User: The target is 3'-phosphatase 5'-polynucleotide kinase: MSSFTRRLPPRLHQVSRDKEHSGGRVNYYLAKVEHPRREDQPPYQAECEDIISALGMTFDEGCAFKAIWRSASARTFGGGKAGHDPVYDAQKVQHYGRQMEHVARHKVLSPLEKACTLGTGE

The starting antibody Fv is: VH: QVQLVQSGAEVKKPGASVKVSCKASGYIFTNQKIHWVRQAPGQGLEWMGWIDPNLDETNYAQKVQGRVTMTADTSTSTAYMDLRSLRSDDTAVYYCARDQGIIHMAVWGQGTTVTVSS VL: DIVMTQTPLSLSVTPGQPASISCKSSQSLEDEFGDSQLYWYLQKPGQPPQLLIYEADDLKSGVPDRFSGSGSGTDFTLKISRVEAEDVGIYYCMQVFSSQFTFGQGTKVEIK

Advisor: All structures and binding changes described here are computed predictions, not experimental observations.

User: Numbering each chain sequentially, what happens with VL glutamate 30 to isoleucine, phenylalanine 33 to methionine and serine 61 to phenylalanine?

Advisor: VL Glu30 forms a salt bridge with target Arg11, VL Phe33 rests against target Gln91, Lys92 and His95, and VL Ser61 hydrogen-bonds to target Glu47 and Glu49. The modelled interface deteriorates sharply. No reliable pose emerges, so lost polar and aromatic contacts are only a possible cause.

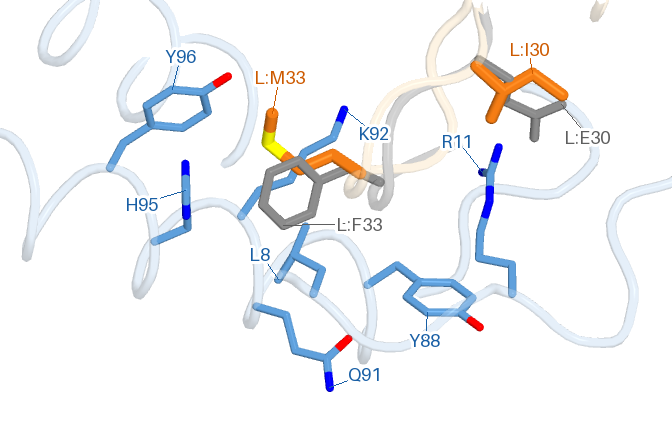
VL phenylalanine 33 to methionine and glutamate 30 to isoleucine are shown near target Arg11 and His95, with old side chains gray, new ones orange and target residues blue. These views use one predicted model apiece and draw its polar contacts as dashes; a bond that most other predictions lack is treated as absent in the text.

User: What about VH glycine 101 to lysine, with VL leucine 59 to tyrosine and serine 61 to glycine?

Advisor: VH Gly101 grazes target Thr58 and Phe59, VL Leu59 meets target Arg25, and VL Ser61 makes those hydrogen bonds. The modelled interface deteriorates. The mutant cannot be placed confidently, though lysine may lack room.

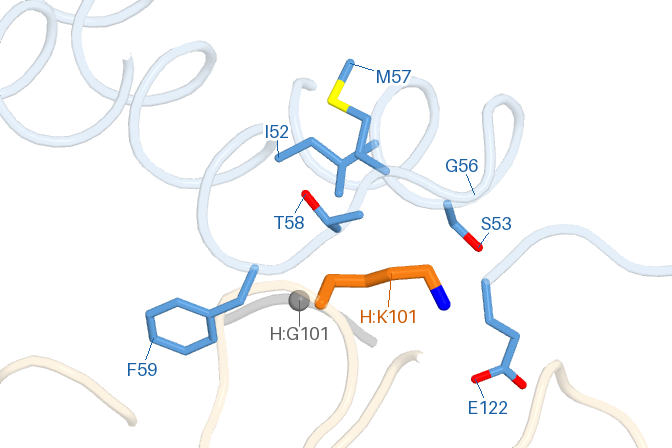
VH glycine 101 to lysine appears beside target Thr58 and Phe59.

User: And VH isoleucine 28 to threonine, glutamine 32 to asparagine and asparagine 54 to aspartate?

Advisor: VH Ile28 has no stable contact, VH Gln32 hydrogen-bonds to target Met57's backbone, and VH Asn54 brushes target Val103 and Lys107. The modelled interface holds about level, so the start remains the running best. A salt bridge from VH Asp54 to target Lys107 may offset the shorter VH Asn32 losing that hydrogen bond and VH Leu55 leaving target Val103.

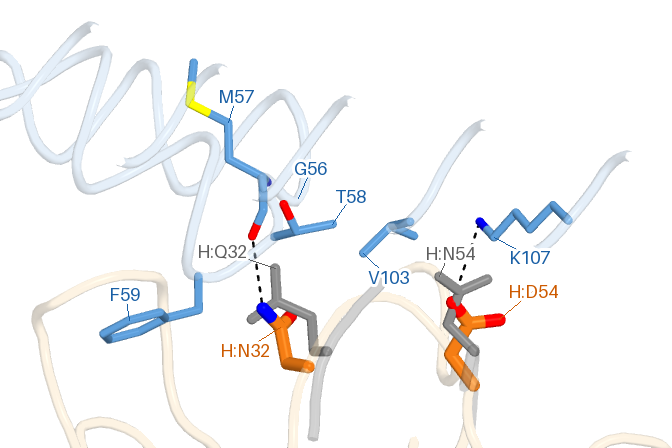
VH glutamine 32 to asparagine and asparagine 54 to aspartate appear with target Met57 and Lys107.

User: How about VH leucine 55 to isoleucine, with VL phenylalanine 33 to isoleucine and tyrosine 54 to glutamate?

Advisor: VH Leu55 touches target Val103, VL Phe33 lies against the target's His95 helix, and framework VL Tyr54 skims target Glu49 and Lys66. The modelled interface deteriorates greatly, leaving no dependable pose. Losing the rings, or placing an acid near target Glu49, could be responsible.

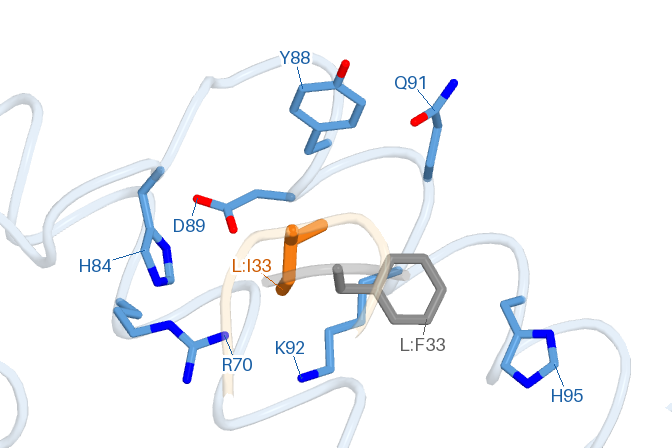
VL phenylalanine 33 to isoleucine is drawn with target Gln91, Lys92 and His95.

User: What of VH asparagine 31 to aspartate and glutamine 32 to aspartate, with VL lysine 60 to arginine?

Advisor: These CDR-H1 amides hydrogen-bond to the target backbone at Gly56 and Met57, while VL Lys60 pairs with target Glu49. Here the modelled interface deteriorates. The pose is uncertain, but aspartate's inability to donate hydrogen bonds to backbone carbonyls may matter.

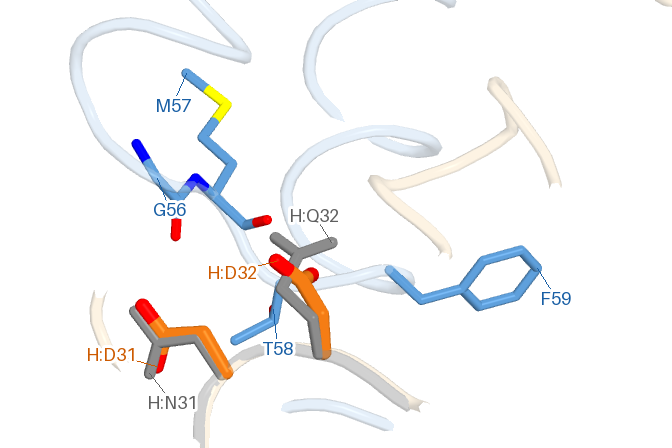
VH asparagine 31 to aspartate and glutamine 32 to aspartate are overlaid on the earlier pose near target Gly56 and Met57.

User: And VL glycine 34 to leucine, tyrosine 54 to asparagine and aspartate 58 to asparagine?

Advisor: VL Gly34 grazes target Arg11, VL Tyr54 skims target Glu49 and Lys66, and VL Asp58 pairs with that lysine. The modelled interface is essentially unchanged, and the start stays. VL Leu34 and Asn58 meet target Tyr88 and Tyr29 respectively, perhaps balancing lost salt bridges to target Lys66 and Lys81.

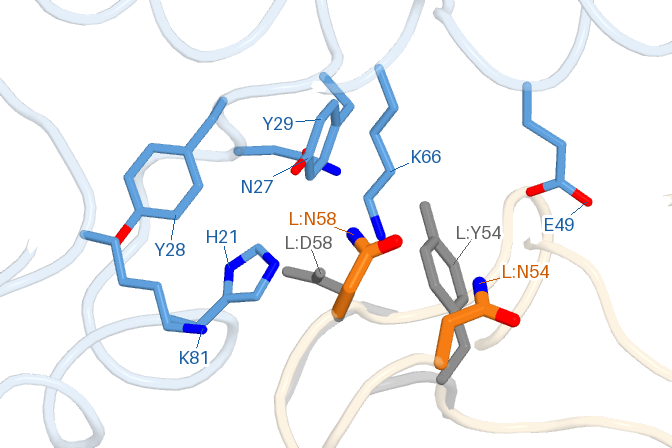
VL aspartate 58 to asparagine and tyrosine 54 to asparagine appear with target Tyr29, Glu49 and Lys66.

User: What about VH isoleucine 102 to alanine and methionine 105 to alanine, with VL glycine 34 to valine?

Advisor: In CDR-H3, VH Ile102 sits against target Cys63 and Lys66, while VH Met105 has no lasting contact. VL Gly34 grazes target Arg11. The modelled interface improves, making this the running best. VH Ala102 nestles against target Gly62 and Cys63, and VL Val34 and Asp35 hydrogen-bond to target Tyr88. A methyl group may fit the Gly62 helix surface better, though no change is isolated.

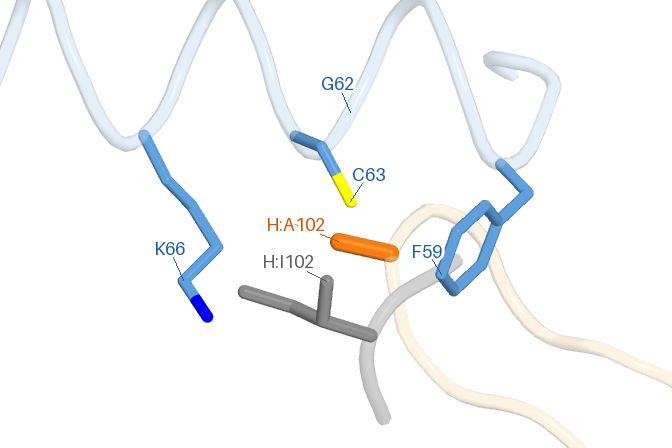
VH isoleucine 102 to alanine is shown against target Gly62, Cys63 and Lys66.

User: From there, what about VH glutamine 32 to histidine, alanine 102 to phenylalanine and isoleucine 103 to leucine?

Advisor: VH Gln32 bonds to target Met57, VH Ala102 meets target Gly62 and Cys63, and VH Ile103 brushes target Glu49 and Phe59. The modelled interface deteriorates severely. VH Phe102 reaches target Ile52, Phe59, Gly62 and Lys66, but the pose moves, VH His32 lacks steady contact and VL Asp58 loses its salt bridge. The ring plausibly displaces the antibody.

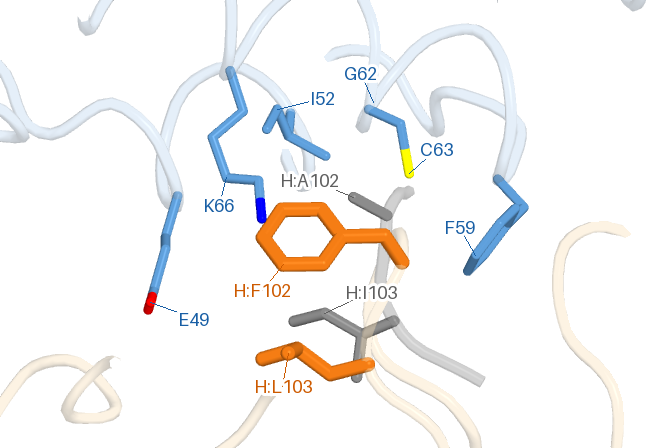
VH alanine 102 to phenylalanine and isoleucine 103 to leucine appear among target Glu49, Phe59 and Gly62.

User: And VH aspartate 56 to phenylalanine, with VL phenylalanine 33 to glutamine and tyrosine 54 to arginine?

Advisor: VH Asp56 has no regular partner, VL Phe33 touches target Gln91 and His95, and VL Tyr54 skims target Glu49 and Lys66. This mutant's modelled interface deteriorates. VL Gln33 hydrogen-bonds to target His95, but VL Arg54 lies near target Lys66, suggesting charge repulsion alongside reduced packing.

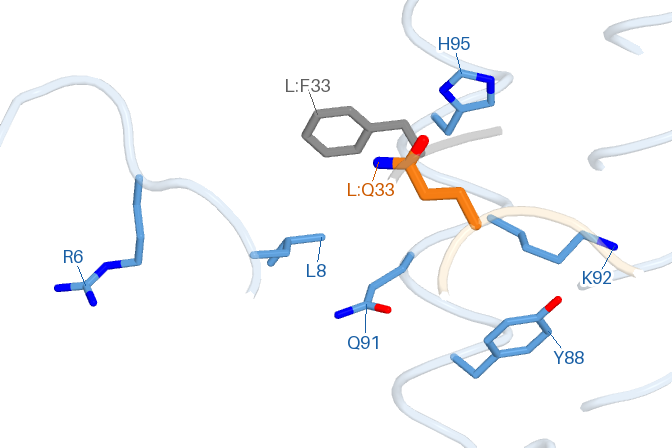
VL phenylalanine 33 to glutamine is drawn beside target Gln91 and His95.

User: What of VH leucine 55 to isoleucine and aspartate 56 to threonine, with VL phenylalanine 33 to tyrosine?

Advisor: VH Leu55 contacts target Val103 and His106, VH Asp56 is unengaged, and VL Phe33 touches target Gln91 and His95. The modelled interface improves, and all three changes carry forward. The VH positions behave as before, while VL Tyr33 adds target Leu8 and VL Asp31 replaces VL Asp35 in a backbone hydrogen bond to target Tyr88. Retaining a ring probably preserves packing, but the gain's source is unclear.

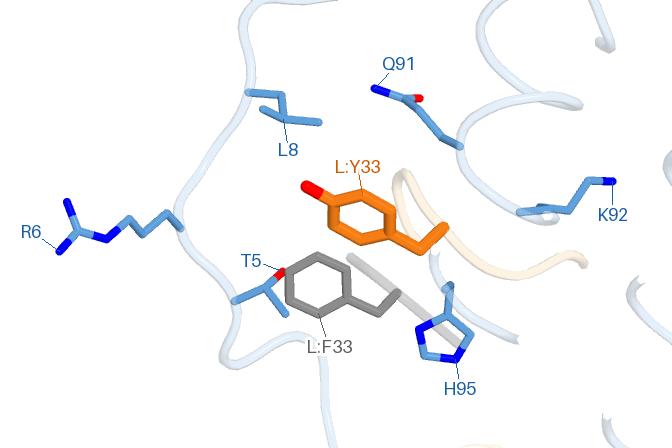
VL phenylalanine 33 to tyrosine appears with target Leu8, Gln91 and His95.

User: How about VH aspartate 99 to serine and histidine 104 to phenylalanine, with VL phenylalanine 97 to valine?

Advisor: VH Asp99 grazes target Phe59, VH His104 leans on it, and VL Phe97 has no consistent target contact. The modelled interface deteriorates markedly. VH Phe104 still meets target Phe59, so local contacts explain little. Elsewhere, VL Asp35 loses its salt bridge to target Arg70, possibly through altered loop support.

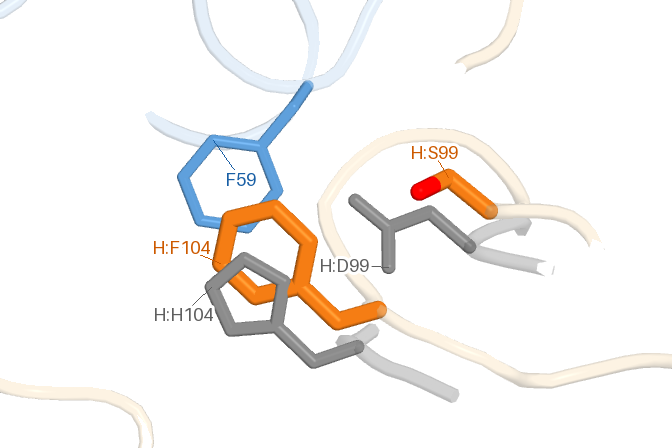
VH histidine 104 to phenylalanine and aspartate 99 to serine are shown with target Phe59.

User: And VH glutamate 57 to lysine and glycine 101 to methionine, with VL aspartate 58 to glutamate?

Advisor: VH Glu57 hydrogen-bonds to target His102, VH Gly101 lightly touches target Ile52 and the Met57 loop, and VL Asp58 pairs with target Lys66. The modelled interface deteriorates steeply. In a shifted pose, VH Lys57 disengages, VH Met101 meets target Glu49 and Ile52, and VL Glu58 switches to target Tyr28 and Lys81. Added bulk may drive the shift, which costs backbone hydrogen bonds to target Tyr88.

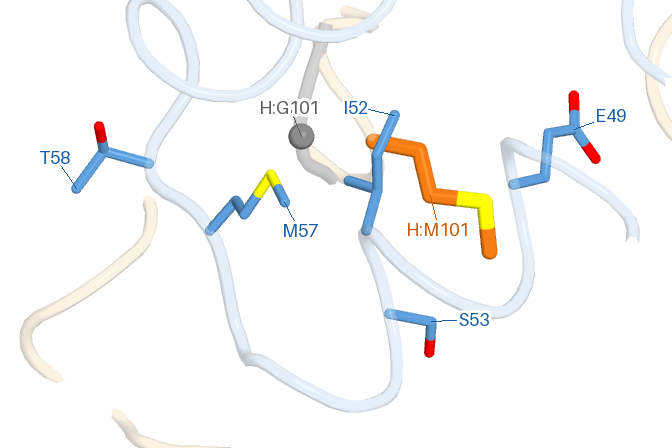
VH glycine 101 to methionine appears near target Glu49 and Ile52.

User: What about VH glycine 101 to tyrosine, with VL glutamate 32 to aspartate and serine 61 to histidine?

Advisor: All three make only light contact: VH Gly101 around target Met57, VL Glu32 around target Arg11 and Tyr88, and VL Ser61 with target Arg25 and Glu49. The modelled interface deteriorates. VH Tyr101 gains packing and hydrogen-bonds to target Ser53 and Phe59, and VL Asp32 meets target Pro10, but VL Asp35 loses target Lys81. Glycine may permit a loop shape worth more than the added contacts.

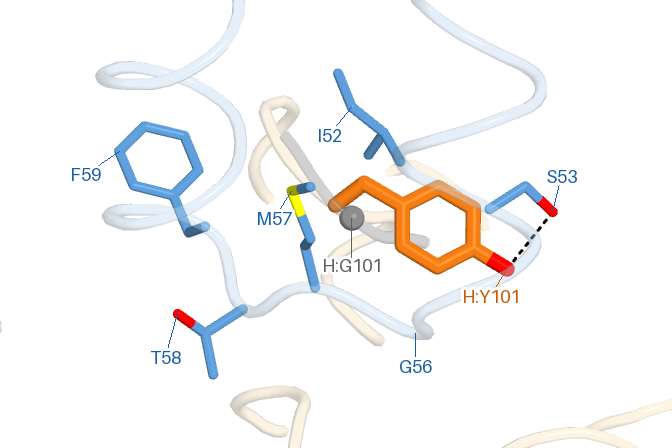
VH glycine 101 to tyrosine is drawn with target Ile52, Ser53 and Phe59.

User: And VH isoleucine 55 to leucine, with VL tyrosine 33 to phenylalanine and valine 34 to glycine?

Advisor: VH Ile55 contacts target Val103 and His106, VL Tyr33 touches target Leu8, Gln91 and His95, and VL Val34's backbone bonds to target Tyr88. With these starting residues restored, the modelled interface improves, giving a new running best. VH Leu55 keeps target Val103, and VL Phe33 regains target Lys92. Hydrogen bonds to target Tyr88 disappear, but VH Asn31, Gln100 and Ile103 engage target Thr58, Ser53 and Glu49 respectively, suggesting better overall seating.

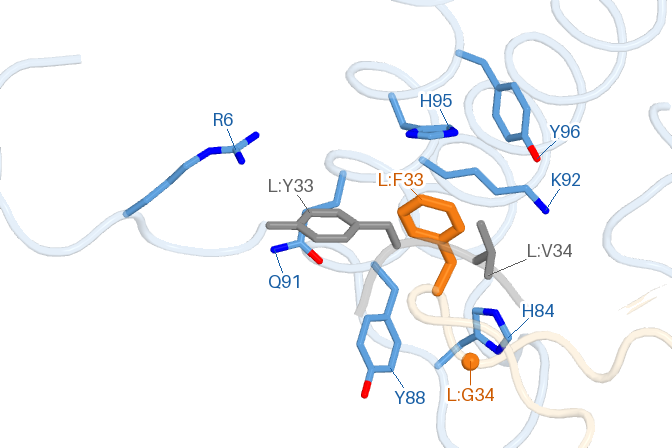
VL tyrosine 33 to phenylalanine and valine 34 to glycine appear beside target Tyr88, Lys92 and His95.

User: What of VH alanine 102 to leucine, with VL glutamate 55 to aspartate and lysine 60 to arginine?

Advisor: VH Ala102 meets target Gly62 and Cys63, VL Glu55 bridges target Lys66 and Lys92, and VL Lys60 pairs with target Glu49. The modelled interface deteriorates heavily. VH Leu102 adds target Lys66 and VL Arg60 keeps its salt bridge, but the pose moves and VL Asp55 loses target Lys92. Crowding and the acid's shorter reach are both plausible causes.

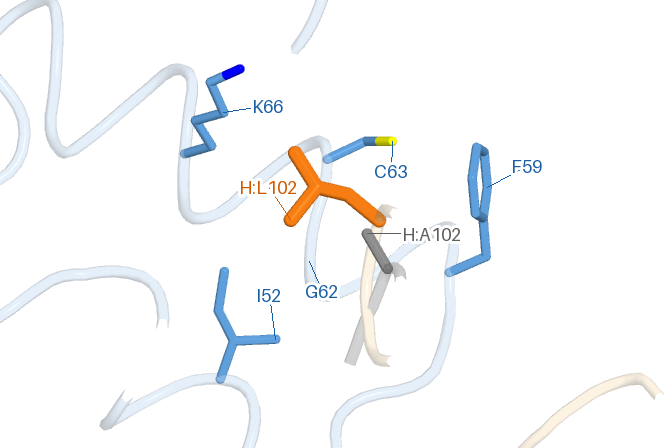
VH alanine 102 to leucine is shown against target Gly62, Cys63 and Lys66.

User: Which design is best overall?

Advisor: It carries VH aspartate 56 to threonine, isoleucine 102 to alanine and methionine 105 to alanine: VH: QVQLVQSGAEVKKPGASVKVSCKASGYIFTNQKIHWVRQAPGQGLEWMGWIDPNLTETNYAQKVQGRVTMTADTSTSTAYMDLRSLRSDDTAVYYCARDQGAIHAAVWGQGTTVTVSS VL: DIVMTQTPLSLSVTPGQPASISCKSSQSLEDEFGDSQLYWYLQKPGQPPQLLIYEADDLKSGVPDRFSGSGSGTDFTLKISRVEAEDVGIYYCMQVFSSQFTFGQGTKVEIK

Its modelled interface improves greatly over the start and is predicted with moderate confidence.

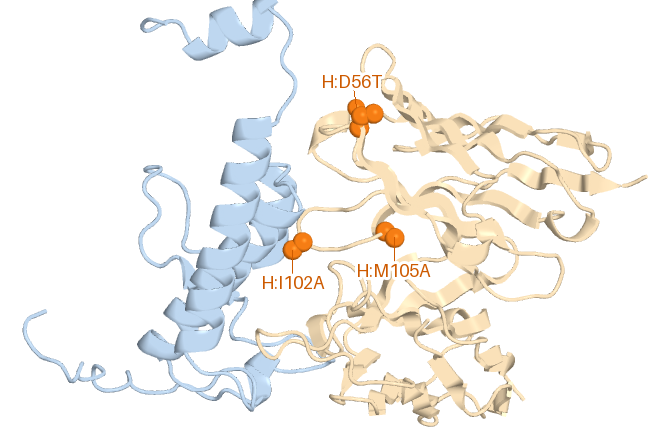
The final complex shows the target pale blue, the binder pale orange and side chains differing from the start as orange spheres.

User: What does this target want from a binder?

Advisor: Because the changes come in groups, individual preferences are inferences. The predictions favor small residues in CDR-H3, with VH Gly101 by the target's Met57 loop and VH Ala102 against target Gly62 and Cys63. Around them, VH Gln100 bonds to target Ser53, VH His104 meets target Phe59, and the amides of VH Asn31 and Gln32 reach the target backbone. Further packing comes from hydrophobic VH Leu55 on target Val103 and aromatic VL Phe33 on the target's His95 helix.

They also favor acids at VL Asp35, Glu55, Asp57 and Asp58, facing the target's Lys66, Arg70, Lys81 and Lys92, with VL Lys60 opposite target Glu49. They disfavor bulk at VH 101 and 102, acids at VH 31 and 32, a nonaromatic residue at VL 33, and either charge at VL 54.